The antibody Fv covered a strongly charged, largely helical surface of small ribosomal subunit protein bS18A from Streptomyces griseus subsp. griseus, along with neighboring loops and part of the N-terminal tail.

Target: MARQQEPRKPFKSRPNPLDAAEITYIDYKDTDLLRRFVSDRGKIRGRRVTRISARQQRQVAAAIKNAREMALLPYTGSPAGT

Starting Fv: VH: QVQLQESGPGLVKPSETLSLTCTVSGFSVNTAFLHWVRQAPGKGLEWLGVIDIFGIISYNTPFTSRLTISVDTSKNQFSLKLSSVTAADTAVYYCARKLGGAYDHWGQGTLVTVSS VL: EIVLTQSPDFQSVTPKEKVTITCRASQSVLILLHWYQQKPDQSPKLLIKHISELESGIPSRFSGSGSGTDFTLTINSLEAEDAATYYCQQSKEEPSTFGQGTKLEIK

Folding the sequences together gives this model.
């Protein structure tokens, strides 16, 4: 499977990436951004991995759901031919 | 405001390593999707690679064996090294920010000529 | 990898006329298609995002349409400064790819 490189340098803690990027609005059409919050199998990553706030997680999840409904992102799993 | 500027040697000998730096201002390099894109003279645009907001680097498949992208957050710089260059690597090299799926800011570009 | 094929490769155009440029994707890119203008010796400039969203500062004579695999960039009343090469780009999949370009020149 073609994989991204390992995460950046390990730290004792990683800063919140959305706060660091000053991203306050999560656009469902920004699939580059949204794909960073889903796994290879298309499941939304948990907050322990993403290190974003609970409010941000809800925004990201809502944007991902909207993107899936608009056919911009796939749904979870990979049932062949679905 | 938001600016990207490429710098590096304009002439590189065949088989050597092409090395470029993108200096970013108006935002931090680790807070955006930053890409390298090149354009051979008279040709179209070719994507080379990206670093995302998590610091994960991805390369276009033909370049995976020769291309290294790195970041220096202390200097706010985003860099490219392309090894074993040939005349086919002669191009204008751009760094660009991608937001909302589109490249909204580009550097001015720097021409790199591979010649002996 | 998604291939974007533009038509025509080159077009000699008359000022004040309507010009259309097409972009065809090898598979659906949904609404994730964008357009750029590149004048000689300049970097590309984003014109339109997501098929039809005009970027700030871009003249209203530019518009985009289409869906799925077939897209069109339209210049409704061509100006001399519109002589440039135009590219489409998809953001549906990595690697993000560009069309081969369409060069417009003034007759």
């Amino acid at each position: 499977m073609a994989r991204q490189q390992e995460p950046r340098k390990p730290f004792k803690s990683r800063p919140n990436p959305l706060d660091a990027a000053e991203i306050t609005y999560i656009d469902y059409k920004d699939t580059d951004l949204l794909r960073r919050f889903v796994s290879d199998r298309g499941k939304i990553r948990g907050r322990r991995v993403t290190r974003i706030s609970a409010r941000q997680q809800r925004q990201v999840a809502a944007a991902i759901k909207n993107a899936r409904e608009m056919a911009l992102l796939p749904y979870t799993g990979s049932p062949a031919g679905t | 405001q938001v600016q990207l500027q490429e710098s590096g040697p304009g002439l590189v000998k065949p088989s050597e390593t092409l090395s470029l730096t993108c200096t970013v201002s108006g935002f931090s390099v680790n807070t955006a999707f930053l890409h390298w894109v090149r354009q051979a003279p008279g040709k179209g645009l070719e994507w080379l690679g990206v670093i995302d907001i998590f610091g994960i680097i991805s390369y276009n498949t033909p370049f995976t064996s020769r291309l290294t992208i790195s970041v220096d957050t202390s200097k706010n710089q985003f860099s490219l090294k392309l090894s074993s260059v040939t005349a086919a690597d002669t191009a204008v090299y751009y760094c660009a920010r991608k937001l909302g799926g589109a490249y909204d800011h580009w550097g001015q570009g720097t021409l790199v000529t591979v010649s002996s | 990898e998604i291939v974007l094929t533009q038509s025509p490769d080159f077009q000699s155009v008359t000022p004040k006329e309507k010009v259309t440029i097409t972009c065809r994707a090898s598979q659906s890119v949904l609404i994730l298609l964008h357009w750029y203008q590149q004048k000689p010796d300049q970097s590309p400039k984003l014109l339109i995002k997501h098929i039809s969203e005009l970027e700030s500062g871009i003249p209203s004579r530019f518009s985009g349409s289409g869906s799925g695999t077939d897209f069109t960039l339209t210049i409704n009343s061509l100006e001399a400064e519109d002589a440039a090469t135009y590219y489409c780009q998809q953001s549906k999949e990595e690697p993000s790819t560009f069309g081969q370009g369409t060069k417009l020149e003034i007759k």

All structures and effects described here were computed, and none was measured experimentally. Binder residues are marked HC (heavy chain) or LC (light chain), and unmarked residues are the target's. Numbering is sequential along each chain.

## Step 1: HC S28K, HC G55R

HC S28 had no steady partner, and HC G55 only grazed R8. With both edits, predicted affinity was much higher, and this became the current lead.

HC K28 formed a salt bridge with E22, while HC R55 made no lasting contact. The pose shifted, bringing HC T31 from A20 to E22 and HC I53 onto A21. The new charge pair is the likeliest explanation, though neither edit was tested alone.

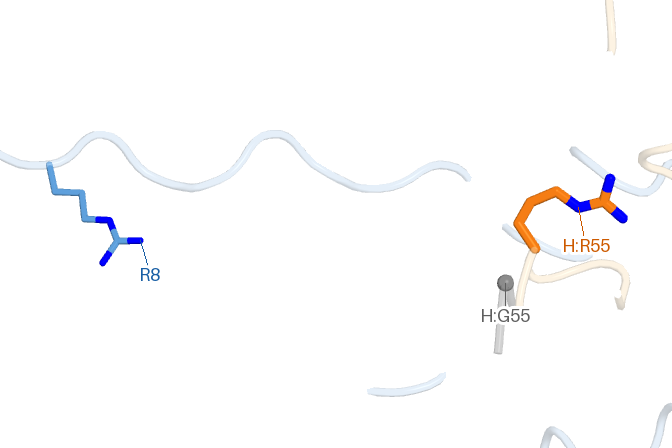
HC G55R beside target R8, with the old side chain gray, the new one orange and the target blue. Each close-up shows one of several predicted models, with close polar atoms joined by dashes; the discussion ignores those that don't recur across predictions.

## Step 2: HC L99V, LC K92I, LC E93R

HC L99 brushed D30, LC K92 hydrogen-bonded to R35 through its backbone, and LC E93 lightly touched R35. The combination was computed to be unfavorable.

All three replacements kept those contacts, so the contacts explain little. The charge reversal at LC 93 may have hurt by placing one arginine near another.

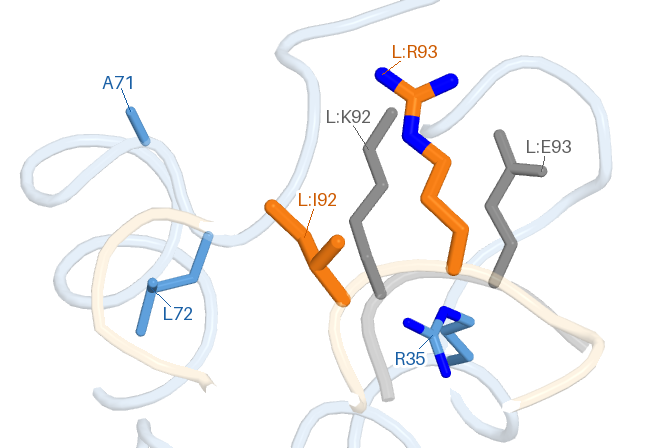
LC K92I and LC E93R with target R35, A71 and L72.

## Step 3: HC N30S, LC K92I

HC N30 hydrogen-bonded to the A20 backbone, and LC K92 had its backbone bond to R35. Predicted affinity came out lower.

LC I92 preserved its bond, but HC S30 lost touch with the target. Serine was probably too short to reach A20.

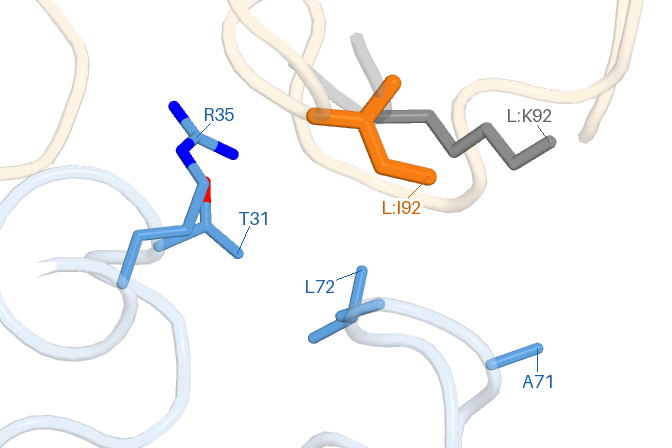
LC K92I near target T31, R35, A71 and L72.

## Step 4: HC K28A, HC G100N, LC E53Q

HC K28 and LC E53 formed salt bridges with E22 and K29, respectively, while HC G100 skimmed K29 and D30. These edits lowered predicted affinity.

HC N100 settled against D30 in a shifted pose, but both salt bridges disappeared. Their loss plausibly outweighed the added packing.

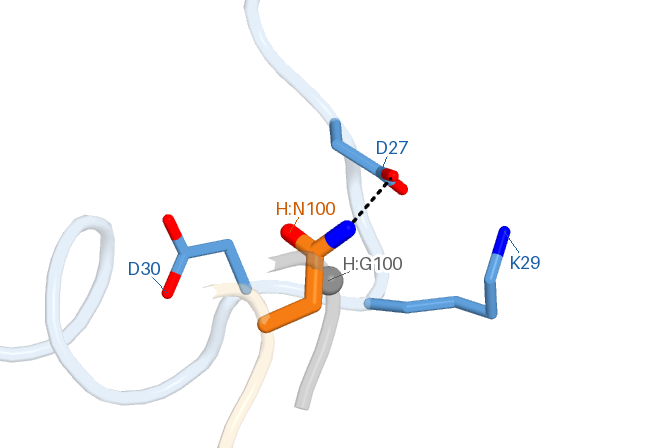
HC G100N with target D27, K29 and D30.

## Step 5: HC F54I, LC L30F, LC L32F

HC F54 lay against P17, R36 and F37. LC L30 contacted A71 and L72, and LC L32 contacted T31 and L72. This step was computed to be strongly unfavorable.

No reliable binding pose emerged, so the new contacts are unknown. Removing the heavy-chain ring or crowding L72 with two new rings could each have been responsible.

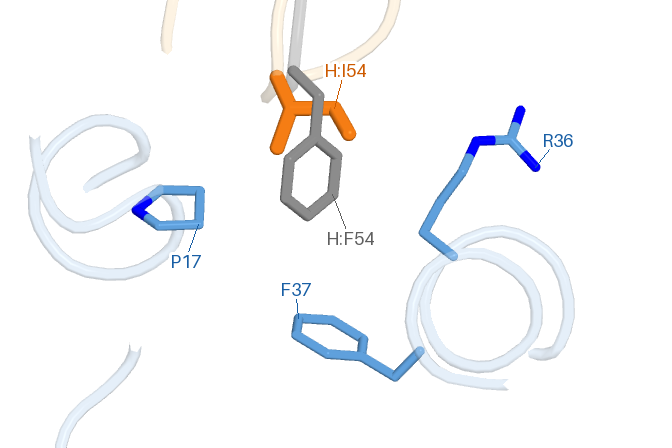
HC F54I, overlaid on the earlier pose, with target P17, R36 and F37.

## Step 6: HC T31F, HC L99N

HC T31 rested on A21 and E22, and HC L99 made marginal contact with D30. The variant had lower predicted affinity than the current lead.

HC F31 spread across P15, P17, A20 and A21, whereas HC N99 found no partner. The pose moved and the HC K28 bridge to E22 broke, suggesting that making room for the ring cost more than its packing returned.

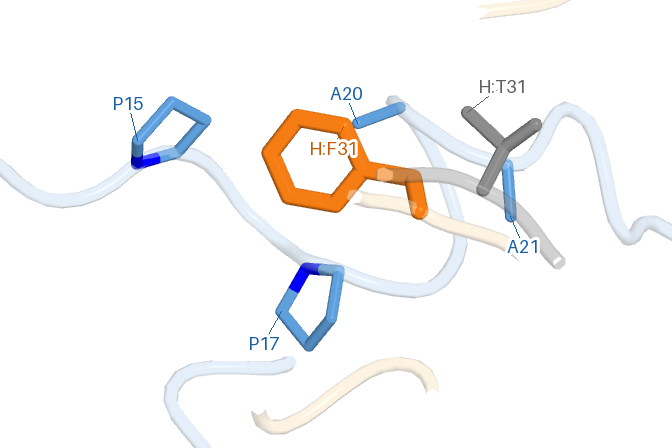
HC T31F with target P15, P17, A20 and A21, the old binder overlaid on the new pose.

## Step 7: HC T31N, HC F54Y, HC G101L

HC T31 touched A21 and E22, HC F54 sat among P17, R36 and F37, and HC G101 just reached D30 and D32. Predicted affinity was far lower.

The complex could not be modelled with confidence. A hydroxyl may fit poorly at HC 54, or leucine may lack room beside the aspartates, but the causes cannot be separated.

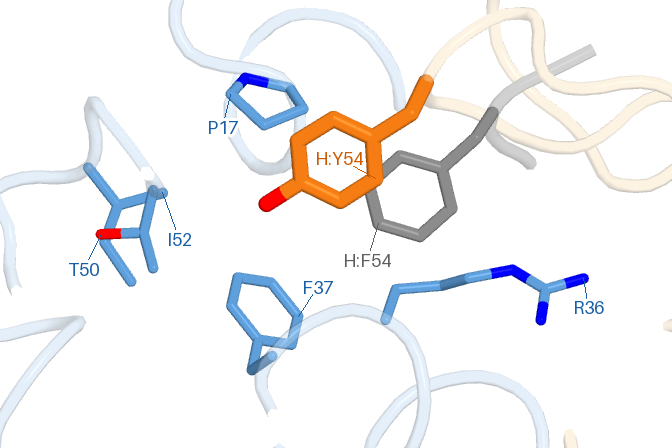
HC F54Y among target P17, R36, F37, T50 and I52.

## Step 8: HC F54I, LC H50S, LC S91W

HC F54 covered P17, R36 and F37, LC H50 leaned on K29, and the LC S91 backbone bonded to T31 and R35. Together the edits were computed to be highly unfavorable.

There was no trustworthy pose to inspect. Possible causes include the loss of two packing rings and the bulk of tryptophan where the backbone approached the target closely.

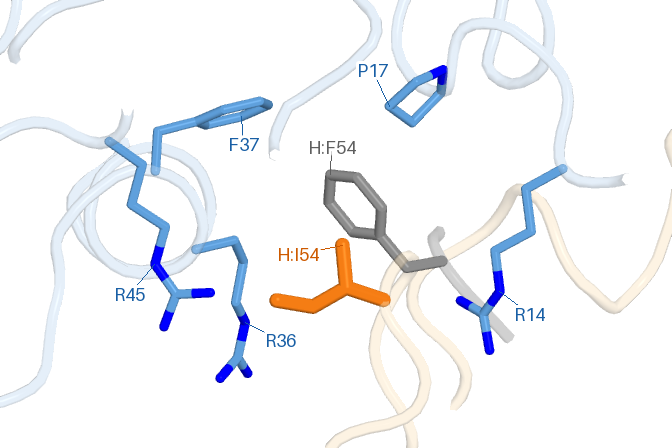
HC F54I with target R14, P17, R36, F37 and R45.

## Step 9: HC G100D, LC I31Y

HC G100 grazed K29 and D30, and LC I31 contacted L72. The result was lower predicted affinity.

LC Y31 lay against K29 instead, and HC D100 sat close to D27 and D30. Repulsion among these carboxylates is a reasonable explanation.

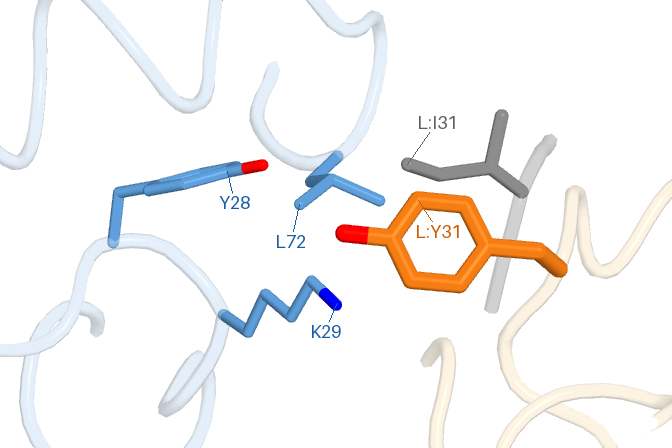
LC I31Y beside target Y28, K29 and L72.

## Step 10: HC F54M, HC G100A, LC E94R

HC F54 engaged P17, R36 and F37, and HC G100 brushed K29 and D30. LC E94 paired with R36 while lying near the like-charged D32. This set was computed to be unfavorable.

HC M54 kept the same partners, HC A100 gained packing and a backbone bond with D30, and LC R94 bridged to D32. However, the pose shifted, and HC F33 lost its packing with R36, as did HC K98 with D32. Giving up R36 for D32 may have been a poor trade, since HC K98 already offered D32 a positive charge.

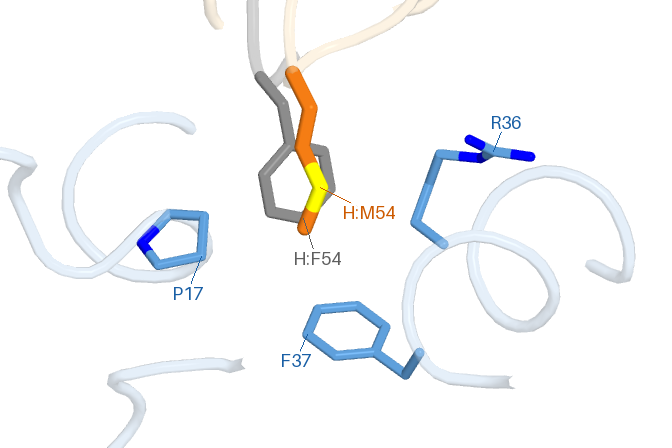
HC F54M against target P17, R36 and F37.

## Step 11: HC D52S, HC F54L, LC S91M

HC D52 formed a salt bridge with R36, HC F54 contacted P17, R36 and F37, and LC S91 made backbone bonds to T31 and R35. Predicted affinity ended up much lower.

No dependable pose was found. Two edits altered partners of R36, which suggests that its surroundings matter, although the larger residue at LC 91 could also have contributed.

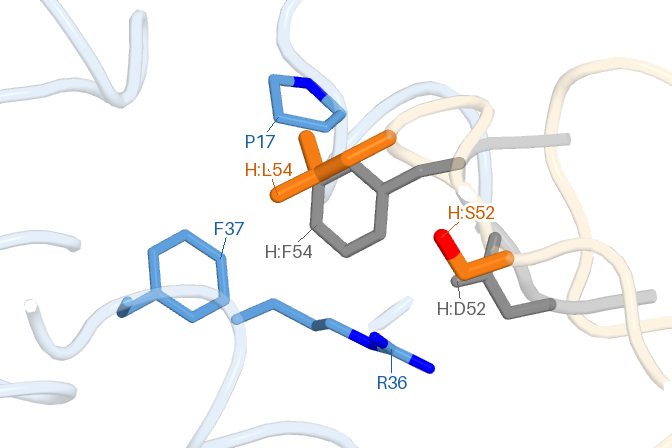
HC F54L and HC D52S with target P17, R36 and F37.

## Step 12: HC N30H, LC E93Y

HC N30 bonded to the A20 backbone, and LC E93 was at the fringe of R35. The pair was computed to be unfavorable.

Neither new ring held a steady contact. LC E94 gained a salt bridge with R35, but losing both the A20 bond and the HC K28 bridge to E22 probably mattered more.

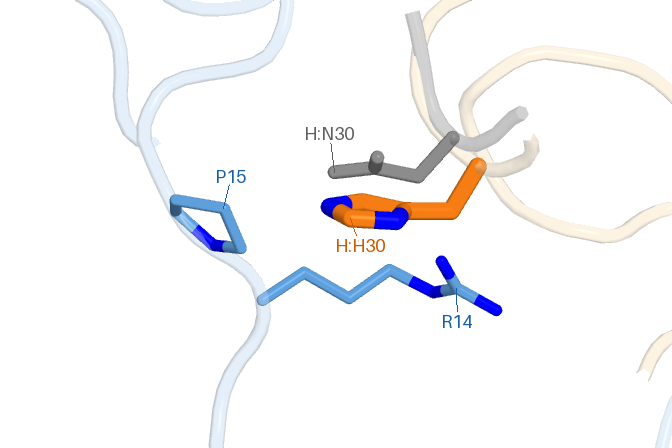
HC N30H near target R14 and P15, the old binder overlaid on the new pose.

## Step 13: HC F33Y, LC L30F

HC F33 nestled against D32, L33 and R36, and LC L30 against A71 and L72. Predicted affinity was lower with these edits.

HC Y33 retained only D32, and LC F30 only L72. Both larger side chains touched less of the target, hinting that neither site welcomed extra bulk.

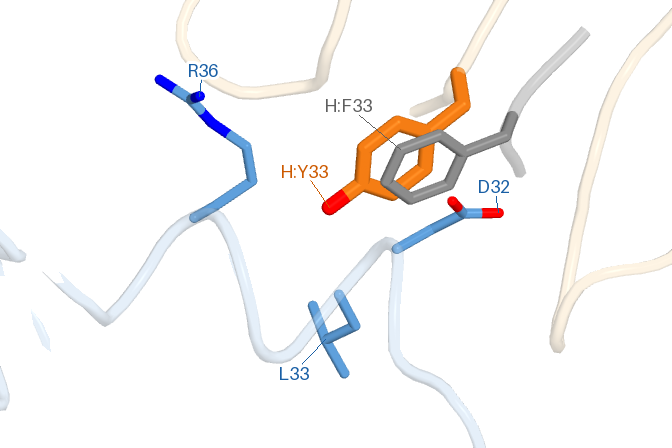
HC F33Y with target D32, L33 and R36.

## Step 14: LC L30A, LC I51V, LC K92I

LC L30 contacted A71 and L72, LC I51 had no steady partner, and the LC K92 backbone bonded to R35. The step was computed to be favorable, and these edits joined those from step 1 in the current lead.

In a shifted pose, LC A30 only skimmed M70, A71 and L72, and LC V51 stayed out of contact. LC I92 kept its bond and now also packed against L72. It had not done so in steps 2 and 3, so trimming LC 30 may have made room for it.

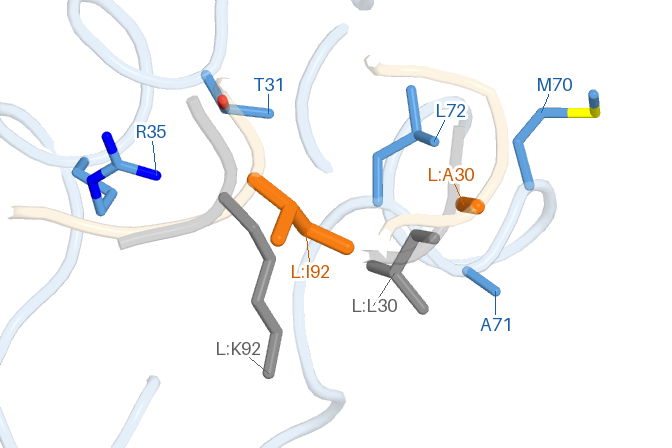
LC K92I and LC L30A with target T31, R35, M70, A71 and L72.

## Step 15: HC S58L, HC L99V, HC G100V

HC S58 had no stable contact, HC L99 grazed D30, and HC G100 now made a backbone bond to D30. Predicted affinity was higher, and all three edits were kept.

HC L58 reached R3, HC V100 fitted against D27, K29 and D30, and HC V99 had no steady partner. As the pose adjusted, LC E94 bridged to R35 and LC P95 met M1, while LC E53 lost its bridge to K29. Added packing without added charge probably helped, though no single edit can take the credit.

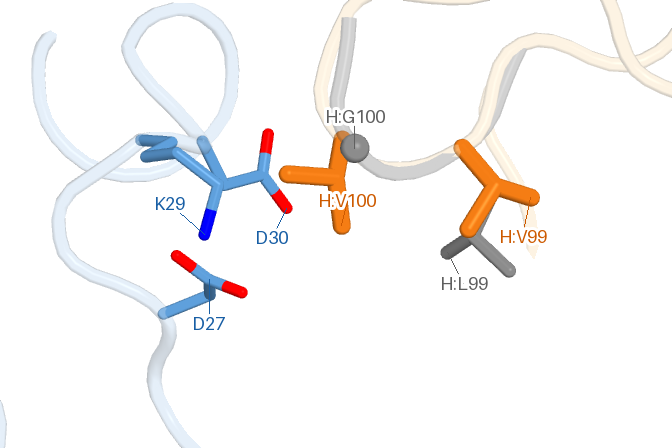
HC G100V and HC L99V with target D27, K29 and D30, the old binder overlaid on the new pose.

## What this target wants

Step 15 gave the best design, with predicted affinity far higher than at the start. It carried HC S28K, G55R, S58L, L99V and G100V, plus LC L30A, I51V and K92I.

Final Fv: VH: QVQLQESGPGLVKPSETLSLTCTVSGFKVNTAFLHWVRQAPGKGLEWLGVIDIFRIILYNTPFTSRLTISVDTSKNQFSLKLSSVTAADTAVYYCARKVVGAYDHWGQGTLVTVSS VL: EIVLTQSPDFQSVTPKEKVTITCRASQSVAILLHWYQQKPDQSPKLLIKHVSELESGIPSRFSGSGSGTDFTLTINSLEAEDAATYYCQQSIEEPSTFGQGTKLEIK

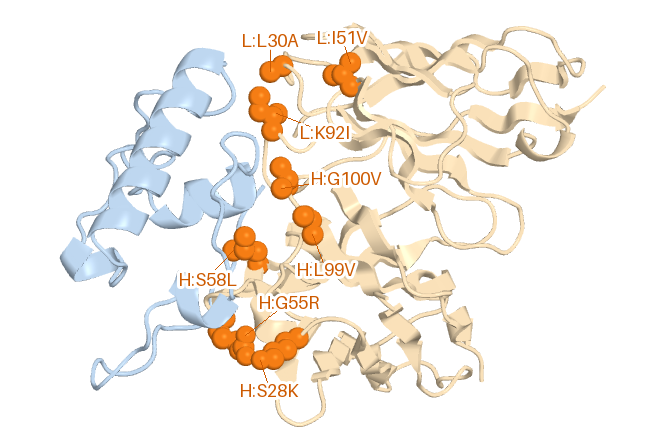
The whole final complex, with the target pale blue, the binder pale orange and side chains that differ from the start as orange spheres.

The predictions favored phenylalanines at HC 33 and HC 54 over the patch around L33, R36 and F37. Around them, they favored complementary charges: HC D52 and LC E94 for R36, HC K98 for D32, and HC K28 for E22. The best design also kept HC N30 and a small HC T31 near A20 and A21, as well as backbone bonds from LC 91 and LC 92. Aliphatic side chains suited HC 58, HC 100 and LC 92, the last alongside a small LC 30.

The predictions argued against an acid at HC 100, positive charges at LC 93 or LC 94, extra bulk at LC 30, LC 91 or HC 31, and replacing either phenylalanine. Every step combined edits, so these preferences remain inferences.